Engineer: The target is small ribosomal subunit protein bS6: MTQQPYYETMYILRPDIPEEEVESHVTKYRDILTEAGAEVLDNQMRGKRRLAYPIAKHKEGIYVQLSHNGDGQQVGVIEKAMRLSEDVIRYLTVKQEGPLPAPRVAPGTEAPAEPEAAAPA
The starting minibinder is: GPSFKSPREMREMFEEYLFPEGPETEEELKAYYRENADEFREAFRRLREVAVGSTELVDEQEDFMERLINQ

Co-folded model of the target and the binder:
């Protein structure tokens, strides 16, 4: 059945951290998901973006979108890690019931499957 | 167009207004929220129903919208 639920976590990092720290967070949360038994379906750094309203006094934030599949227990684990981080200012995980997106994380995913500029066109 | 929005579409709509690329001023955002208020209220409600864990981001966005519209 193609209606299997999956999860999308958006998280927002404070805007003043360097890109290598952003990548460190991206890797950390991906690893946390896999260690919790989840599958990472999509993992996109969406860049520094203007916020409609200040969040924790920041008018910008670095947006990352993380889609994952699992039984849902991985959400508590990842959100706890995000809450403990001084760099994540907000996060939201939603459960999706539509068709699963094509996995962006192919077999052998410990290394990037796509170039560093693999943002969606 | 006016169509039923899936949870994914509602999250994408929420994302677009958290990171605005259309409304560039507070007045533009206010007008847009007023014009689409019922749709946004439904999206916030639906997002809470499908949210797993914290809803703080949705709650803050809703508070911001309602304050902006009513002032």
């Amino acid at each position: 059945m193609t209606q299997q639920p999956y999860y999308e976590t958006m998280y927002i990092l404070r805007p003043d951290i360097p890109e290598e720290e952003v990548e460190s967070h991206v890797t950390k949360y991906r690893d946390i998901l896999t260690e919790a038994g989840a599958e990472v379906l999509d993992n996109q750094m969406r860049g520094k973006r203007r916020l409609a309203y200040p969040i924790a006094k920041h008018k910008e934030g670095i947006y990352v979108q993380l889609s994952h599949n699992g039984d849902g227990q991985q959400v508590g684990v990842i959100e706890k890690a995000m809450r403990l981080s001084e760099d994540v200012i907000r996060y939201l995980t939603v459960k999706q019931e539509g068709p699963l997106p094509a996995p962006r994380v192919a077999p052998g995913t410990e290394a990037p499957a796509e170039p560093e500029a693999a943002a969606p066109a | 167009g006016p169509s039923f929005k899936s949870p994914r579409e509602m999250r994408e709509m929420f994302e677009e207004y958290l990171f605005p690329e259309g409304p560039e001023t507070e007045e533009e955002l206010k007008a847009y929220y007023r014009e689409n208020a019922d749709e946004f209220r439904e999206a916030f409600r639906r997002l809470r129903e499908v949210a797993v864990g914290s809803t703080e981001l949705v709650d803050e966005q809703e508070d911001f919208m309602e304050r902006l519209i009513n002032q």

Analyst: Every structure and binding effect here is a prediction, not a measurement.

Engineer: The first step puts tyrosine in place of binder Arg8, which hydrogen-bonds from helix 1 to target Tyr6 and the Gln96 backbone. Will the target be bound less tightly?

Analyst: No, about equally tightly, by prediction. The tyrosine gives up those bonds and rests against target Pro101, so they seem dispensable. The template, meaning the best design so far and the basis of each step, stays unchanged.

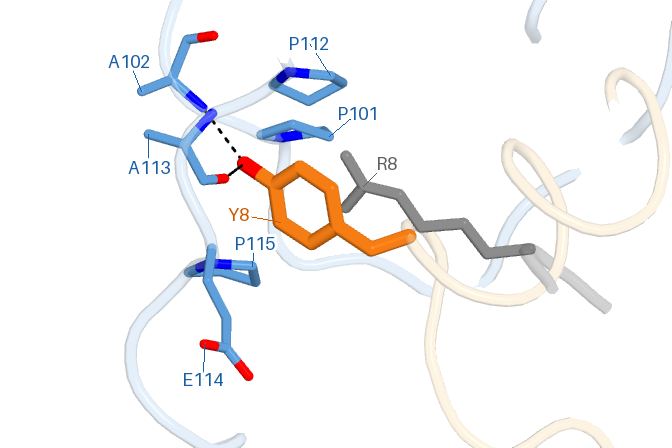
Tyrosine (orange) in place of binder Arg8 (gray) near target Pro101 (blue), with the old binder overlaid on the new pose. These views use one predicted model apiece and draw its polar contacts as dashes; the description keeps to bonds found in a majority of the models.

Engineer: Next is aspartate in place of binder Phe19, a loop residue lying against target Ile12, Arg49, Leu51 and Tyr63. Tell me plainly whether it helps or harms.

Analyst: Neither, really, in the model. Aspartate forms a salt bridge with target Arg49 and touches Arg50, so charge pairing may offset the lost ring contacts. The template keeps phenylalanine.

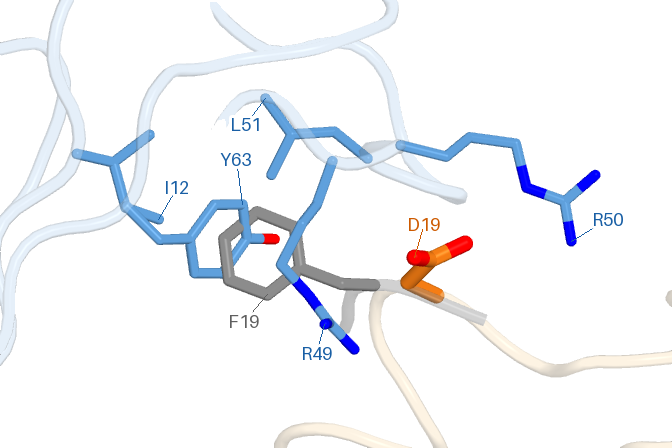
Aspartate in place of binder Phe19, with target Ile12, Arg49, Arg50, Leu51 and Tyr63.

Engineer: Now two swaps in binder helix 1: methionine in place of Glu15 and aspartate in place of Leu18. The glutamate pairs with target Arg46 and hydrogen-bonds to Tyr63; the leucine nestles against target Leu51 and Tyr53 and bonds backbone to backbone with Ala52. Characterise the outcome.

Analyst: Impaired binding is predicted, so neither is kept. The binder shifts, its methionine reaching target Met10, Ile12, Arg90 and Tyr91 while its aspartate finds no lasting partner. Losing the leucine's hydrophobic fit is a plausible cause, but this step cannot separate the swaps.

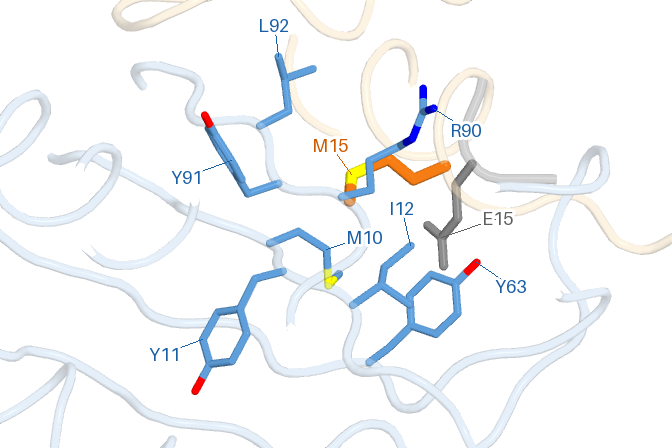
Methionine in place of binder Glu15 near target Met10, Ile12 and Tyr63, with the old binder overlaid on the new pose.

Engineer: What's the likely effect of glutamate in place of binder Leu18 alone, beside target Leu51, Ala52 and Tyr53?

Analyst: Likely a loss in computed binding, so leucine stays. The pose moves again, the backbone bond to target Ala52 goes, and the glutamate only grazes target Arg50. Both acidic replacements lose the leucine's contacts, suggesting that this patch wants a nonpolar side chain.

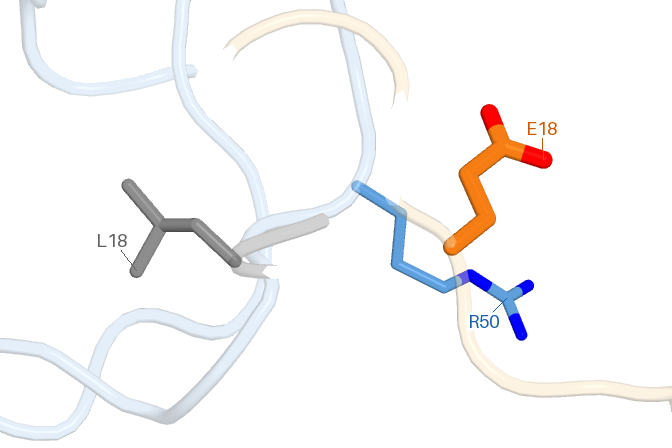
Glutamate in place of binder Leu18 near target Arg50, with the old binder overlaid on the new pose.

Engineer: Take isoleucine in place of binder Ser54, a loop residue that touches target Tyr91 and bonds through its backbone to target Glu79. Will binding be looser?

Analyst: Yes, it is predicted to be looser, and the swap is dropped. Isoleucine keeps those contacts, so they don't explain it. Farther off, binder Arg11 and Glu15 lose their links to target Glu8 and Tyr63, though that need not be the cause.

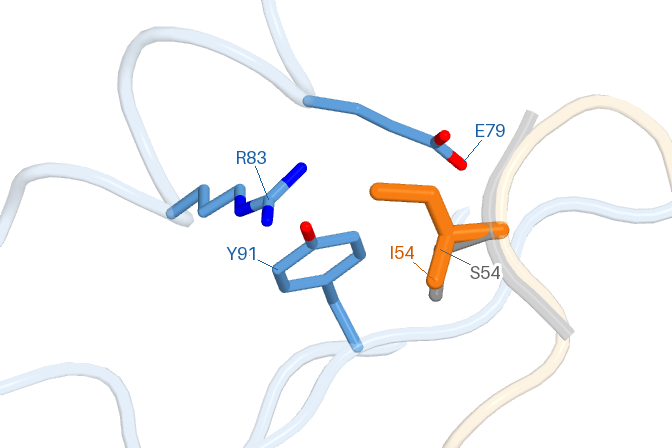
Isoleucine in place of binder Ser54, with target Glu79, Arg83 and Tyr91.

Engineer: Does isoleucine in place of binder Glu21, the loop residue salt-bridged to target Arg49, help or harm?

Analyst: Neither, by prediction, so the template stands. The bridge disappears and isoleucine just brushes target Arg50. Salt bridges open to water often contribute little, which may apply here.

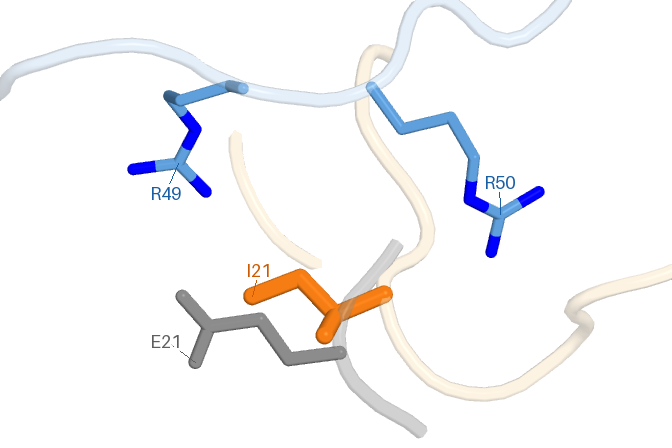
Isoleucine in place of binder Glu21, with target Arg49 and Arg50.

Engineer: This step gives the binder asparagine in place of Pro7 and methionine in place of Phe64. The proline, in helix 1, skims target Lys95 and Gln96; the phenylalanine, in helix 3, leans on target Tyr53. How would you characterise the result?

Analyst: Essentially unchanged binding in the model, and neither is adopted. Asparagine hydrogen-bonds to target Tyr6, Gln96 and the Pro99 backbone. Methionine still meets target Tyr53, so another large nonpolar side chain may serve there.

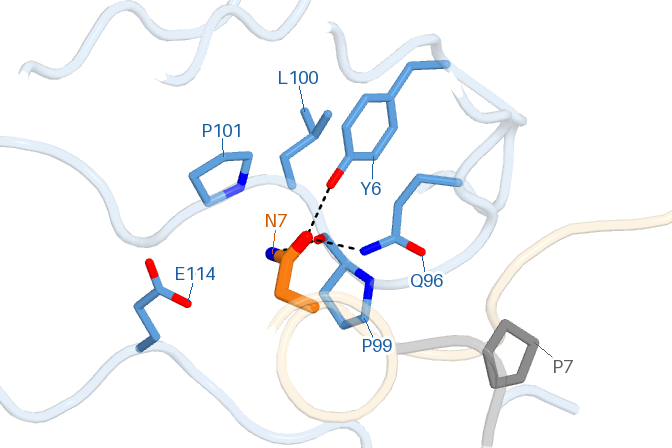
Asparagine in place of binder Pro7 near target Tyr6, Gln96 and Pro99, with the old binder overlaid on the new pose.

Engineer: What should I expect from aspartate in place of binder Phe64, at that same contact with target Tyr53?

Analyst: A predicted loss in binding, so phenylalanine remains. Aspartate holds no stable contact, the pose shifts, and binder Phe19 leaves target Arg49 and Leu51. A short, charged group probably cannot cover the tyrosine ring as phenylalanine or methionine can.

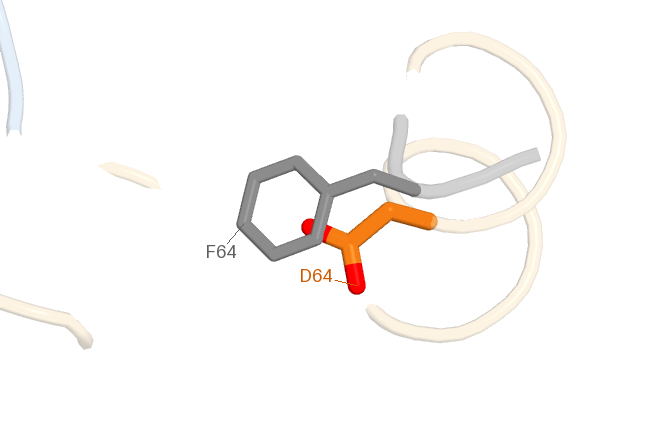
Aspartate in place of binder Phe64, with the old binder overlaid on the new pose and no target residue near enough to show.

Engineer: Consider valine in place of binder Phe19, whose loop position meets target Ile12, Arg49, Leu51 and Tyr63. Is the target held less tightly?

Analyst: No, modelled binding is about equal, and the template stays. Of those partners, valine retains only target Tyr63. Since aspartate is tolerated too, the ring seems less important than its contacts suggest.

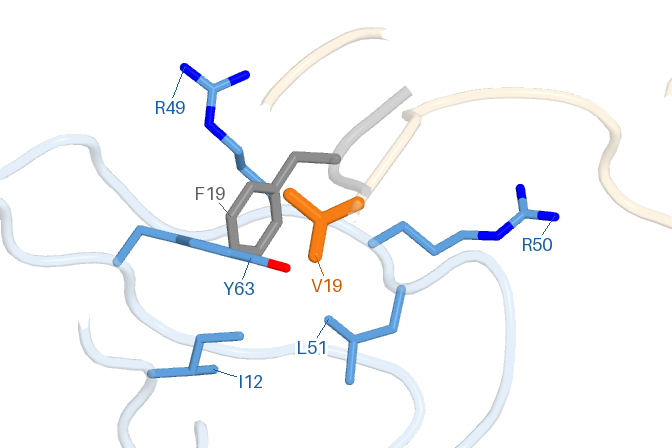
Valine in place of binder Phe19, with target Ile12, Arg49, Leu51 and Tyr63.

Engineer: Now the binder gets serine in place of Arg8 and tryptophan in place of Glu60. The arginine bonds to target Tyr6 and Gln96; the glutamate, in helix 3, touches target Tyr53 and forms a salt bridge with Arg90. Help or harm?

Analyst: Neither, as computed, and both are set aside. Serine has no persistent target contact, while tryptophan lies against target Arg90. An aromatic ring can interact favorably with arginine, perhaps compensating for the bridge.

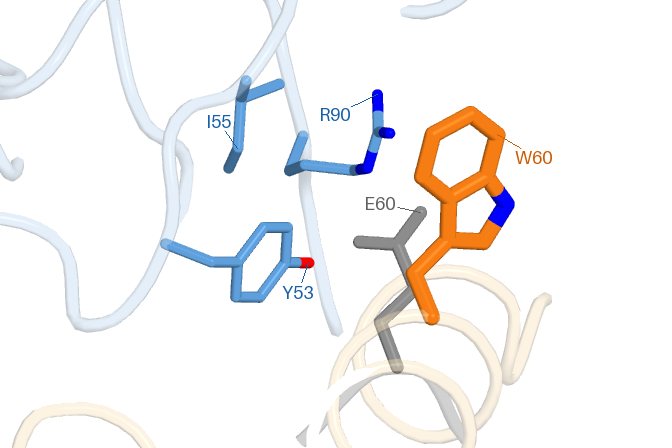
Tryptophan in place of binder Glu60, with target Tyr53, Ile55 and Arg90.

Engineer: Binder Pro20, in the loop, touches target Ala52 and bonds through its backbone to target Arg50. Characterise binding with aspartate in place of Pro20.

Analyst: Predicted binding is about unchanged, so proline stays. Aspartate loses the target Ala52 contact but bonds backbone to backbone with Arg50, an interaction that presumably needs no particular side chain.

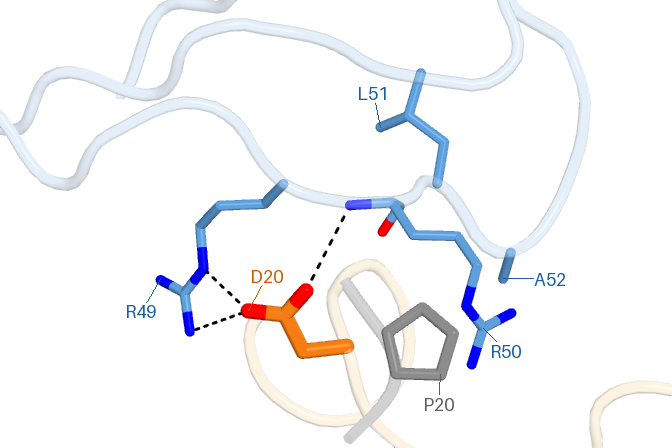
Aspartate in place of binder Pro20, with target Arg49, Arg50, Leu51 and Ala52.

Engineer: In binder helix 1, pair asparagine in place of Pro7 with serine in place of Glu16. The proline lightly touches target Lys95 and Gln96, and the glutamate has no regular target partner. What's the likely effect?

Analyst: A large predicted gain, and both swaps enter the template. Asparagine hydrogen-bonds to the backbone of target Lys95, while serine stays off the target. The new bond may help, as may removing a charge, but neither swap can take the credit alone. The same asparagine brings no gain when paired with methionine at binder position 64.

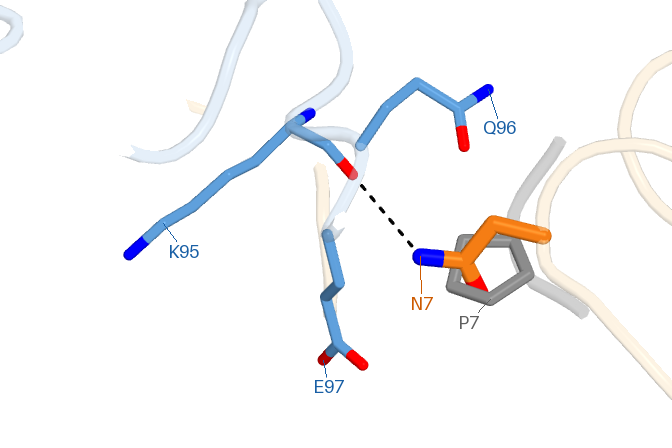
Asparagine in place of binder Pro7, with target Lys95, Gln96 and Glu97.

Engineer: On that template comes alanine in place of binder Tyr17, a helix 1 residue that grazes target Ala52. Will the target be bound less tightly?

Analyst: No, more tightly, by prediction, and alanine is carried forward. It has the same faint contact with target Ala52, so contacts don't explain the gain. Alanine favors helices and might steady the turn holding binder Leu18.

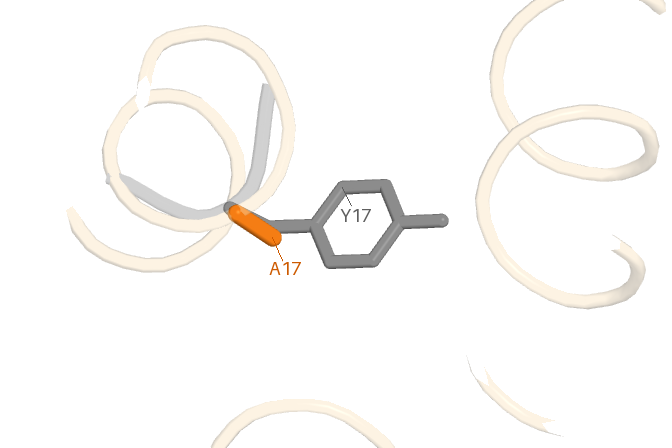
Alanine in place of binder Tyr17, with no target residue near enough to show.

Engineer: Next the binder takes tryptophan in place of Pro23 and threonine in place of Leu47. The loop proline's backbone bonds to target Arg50; the leucine, in helix 2, only skims target Leu92 and Val94. Plainly, does this help or harm?

Analyst: Neither, in the prediction, so the template holds. Tryptophan keeps the backbone bond and also rests on target Arg50, while threonine remains as marginal as leucine. The added contact may be worth little, or the swaps may cancel.

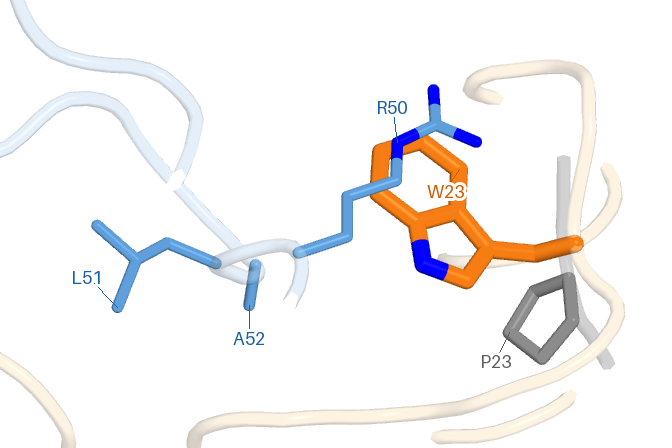
Tryptophan in place of binder Pro23, with target Arg50, Leu51 and Ala52.

Engineer: Characterise the outcome of isoleucine in place of binder Val58, which sits in helix 3 against target Leu92.

Analyst: Much the same computed binding, and valine is retained. Isoleucine meets that same leucine, so its extra carbon apparently fits without adding much.

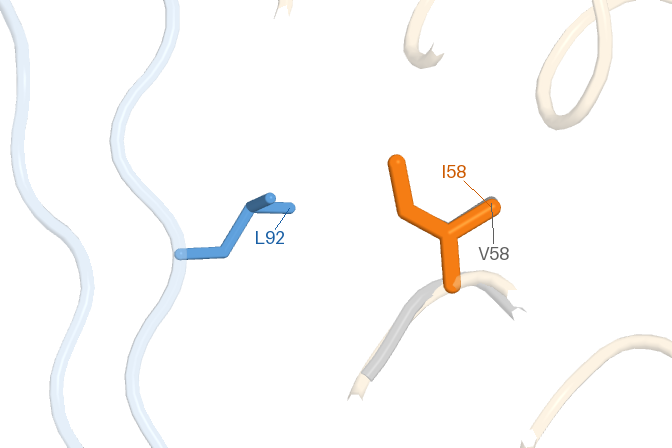
Isoleucine in place of binder Val58, with target Leu92.

Engineer: Binder Gln61, also in helix 3, lies against target Tyr53 and hydrogen-bonds to it through its own backbone. What's likely with tryptophan in place of Gln61?

Analyst: A large loss in predicted binding, so glutamine stays. Tryptophan spreads over target Leu51, Ala52, Tyr53 and Ile55, but the hydrogen bond is gone. Its bulk may crowd a target loop that binder Leu18 and Phe64 already occupy; wider contact need not mean a better fit.

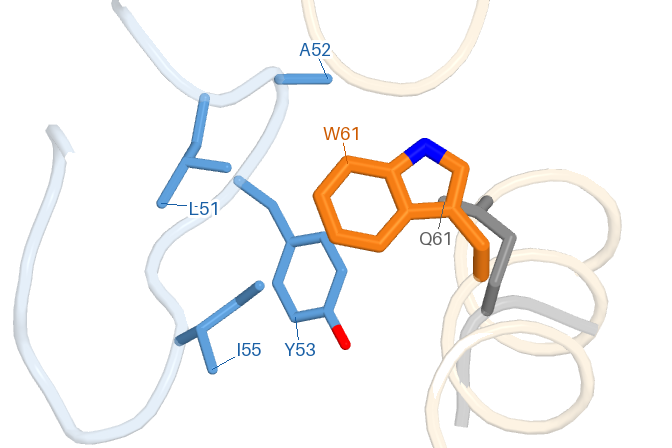
Tryptophan in place of binder Gln61, with target Leu51, Ala52, Tyr53 and Ile55.

Engineer: Will leucine in place of binder Pro23, whose backbone bonds to target Arg50, loosen binding?

Analyst: No, it is expected to be about as tight, and proline remains. Leucine loses the bond and scarcely reaches target Arg50, suggesting that this bond carries little weight.

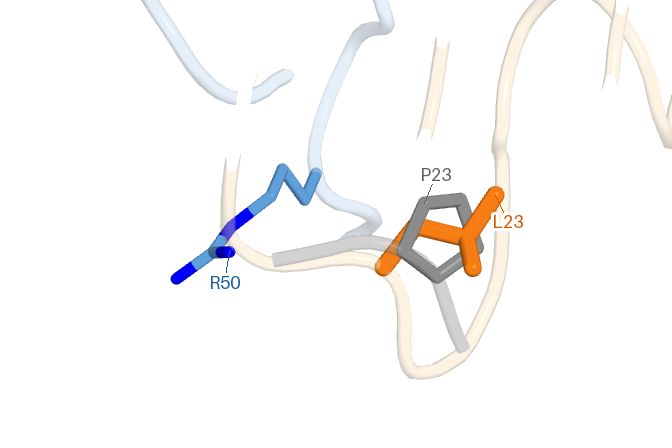
Leucine in place of binder Pro23, with target Arg50.

Engineer: Does alanine in place of binder Met10, a helix 1 residue without sustained target contact, help or harm?

Analyst: It helps predicted binding and joins the template. Alanine has no lasting contact either, but binder Glu15 gains a hydrogen bond to target Gln65, and binder Arg46 a salt bridge with target Glu97. The smaller side chain may let the helices settle differently against the target.

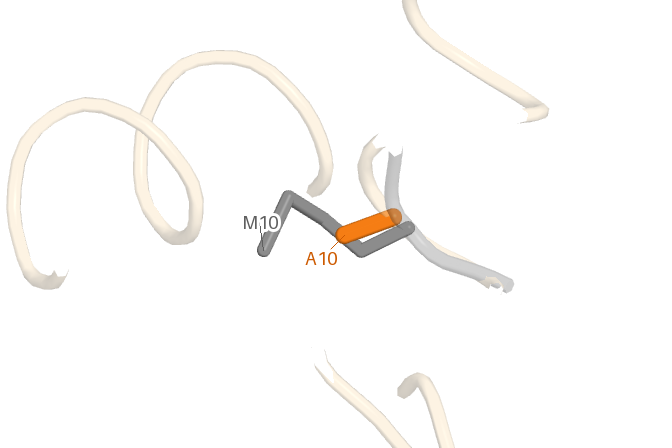
Alanine in place of binder Met10, with no target residue near enough to show.

Engineer: Which design comes out best overall?

Analyst: The binder with asparagine in place of Pro7, serine in place of Glu16, and alanine in place of both Met10 and Tyr17. It is predicted to bind far better than the start, with a confidently modelled interface.
Its sequence is: GPSFKSNREAREMFESALFPEGPETEEELKAYYRENADEFREAFRRLREVAVGSTELVDEQEDFMERLINQ

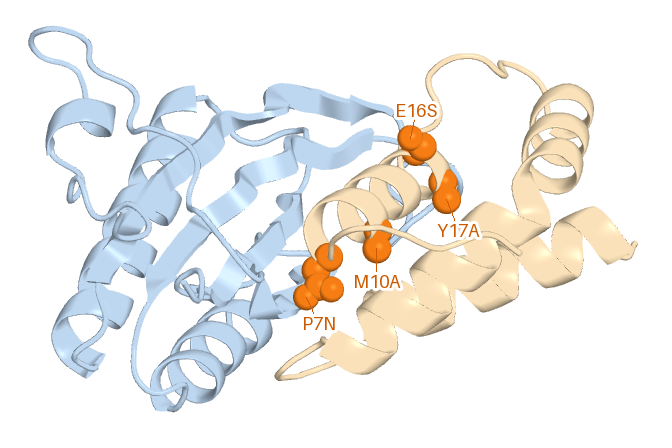
The whole final complex, with the target pale blue, the binder pale orange and side chains that differ from the start as orange spheres.

Engineer: What does this target want from a binder?

Analyst: The predictions favor snug, largely nonpolar cover for the target loop from Leu51 to Tyr53: leucine at binder position 18, phenylalanine or perhaps methionine at 64, and glutamine rather than tryptophan at 61. Along the target's strands, binder Phe14, Leu57 and Val58 supply hydrophobic contact around target Met10 and Leu92, while binder Val50 and Val52 bond to the backbones of target Lys95 and Thr93. Of that group only position 58 is varied, and it also accepts isoleucine. Binder Glu15 offers an acidic partner to target Arg46, though its contribution is never isolated.

The predictions also favor small residues at helix 1 positions that hardly meet the target: alanine at binder positions 10 and 17, and serine at 16 together with asparagine at 7. Binder positions 8, 19, 20, 21 and 23 tolerate the replacements tried. The changes they disfavor are acidic side chains at binder positions 18 and 64, isoleucine in place of Ser54, and above all tryptophan in place of Gln61.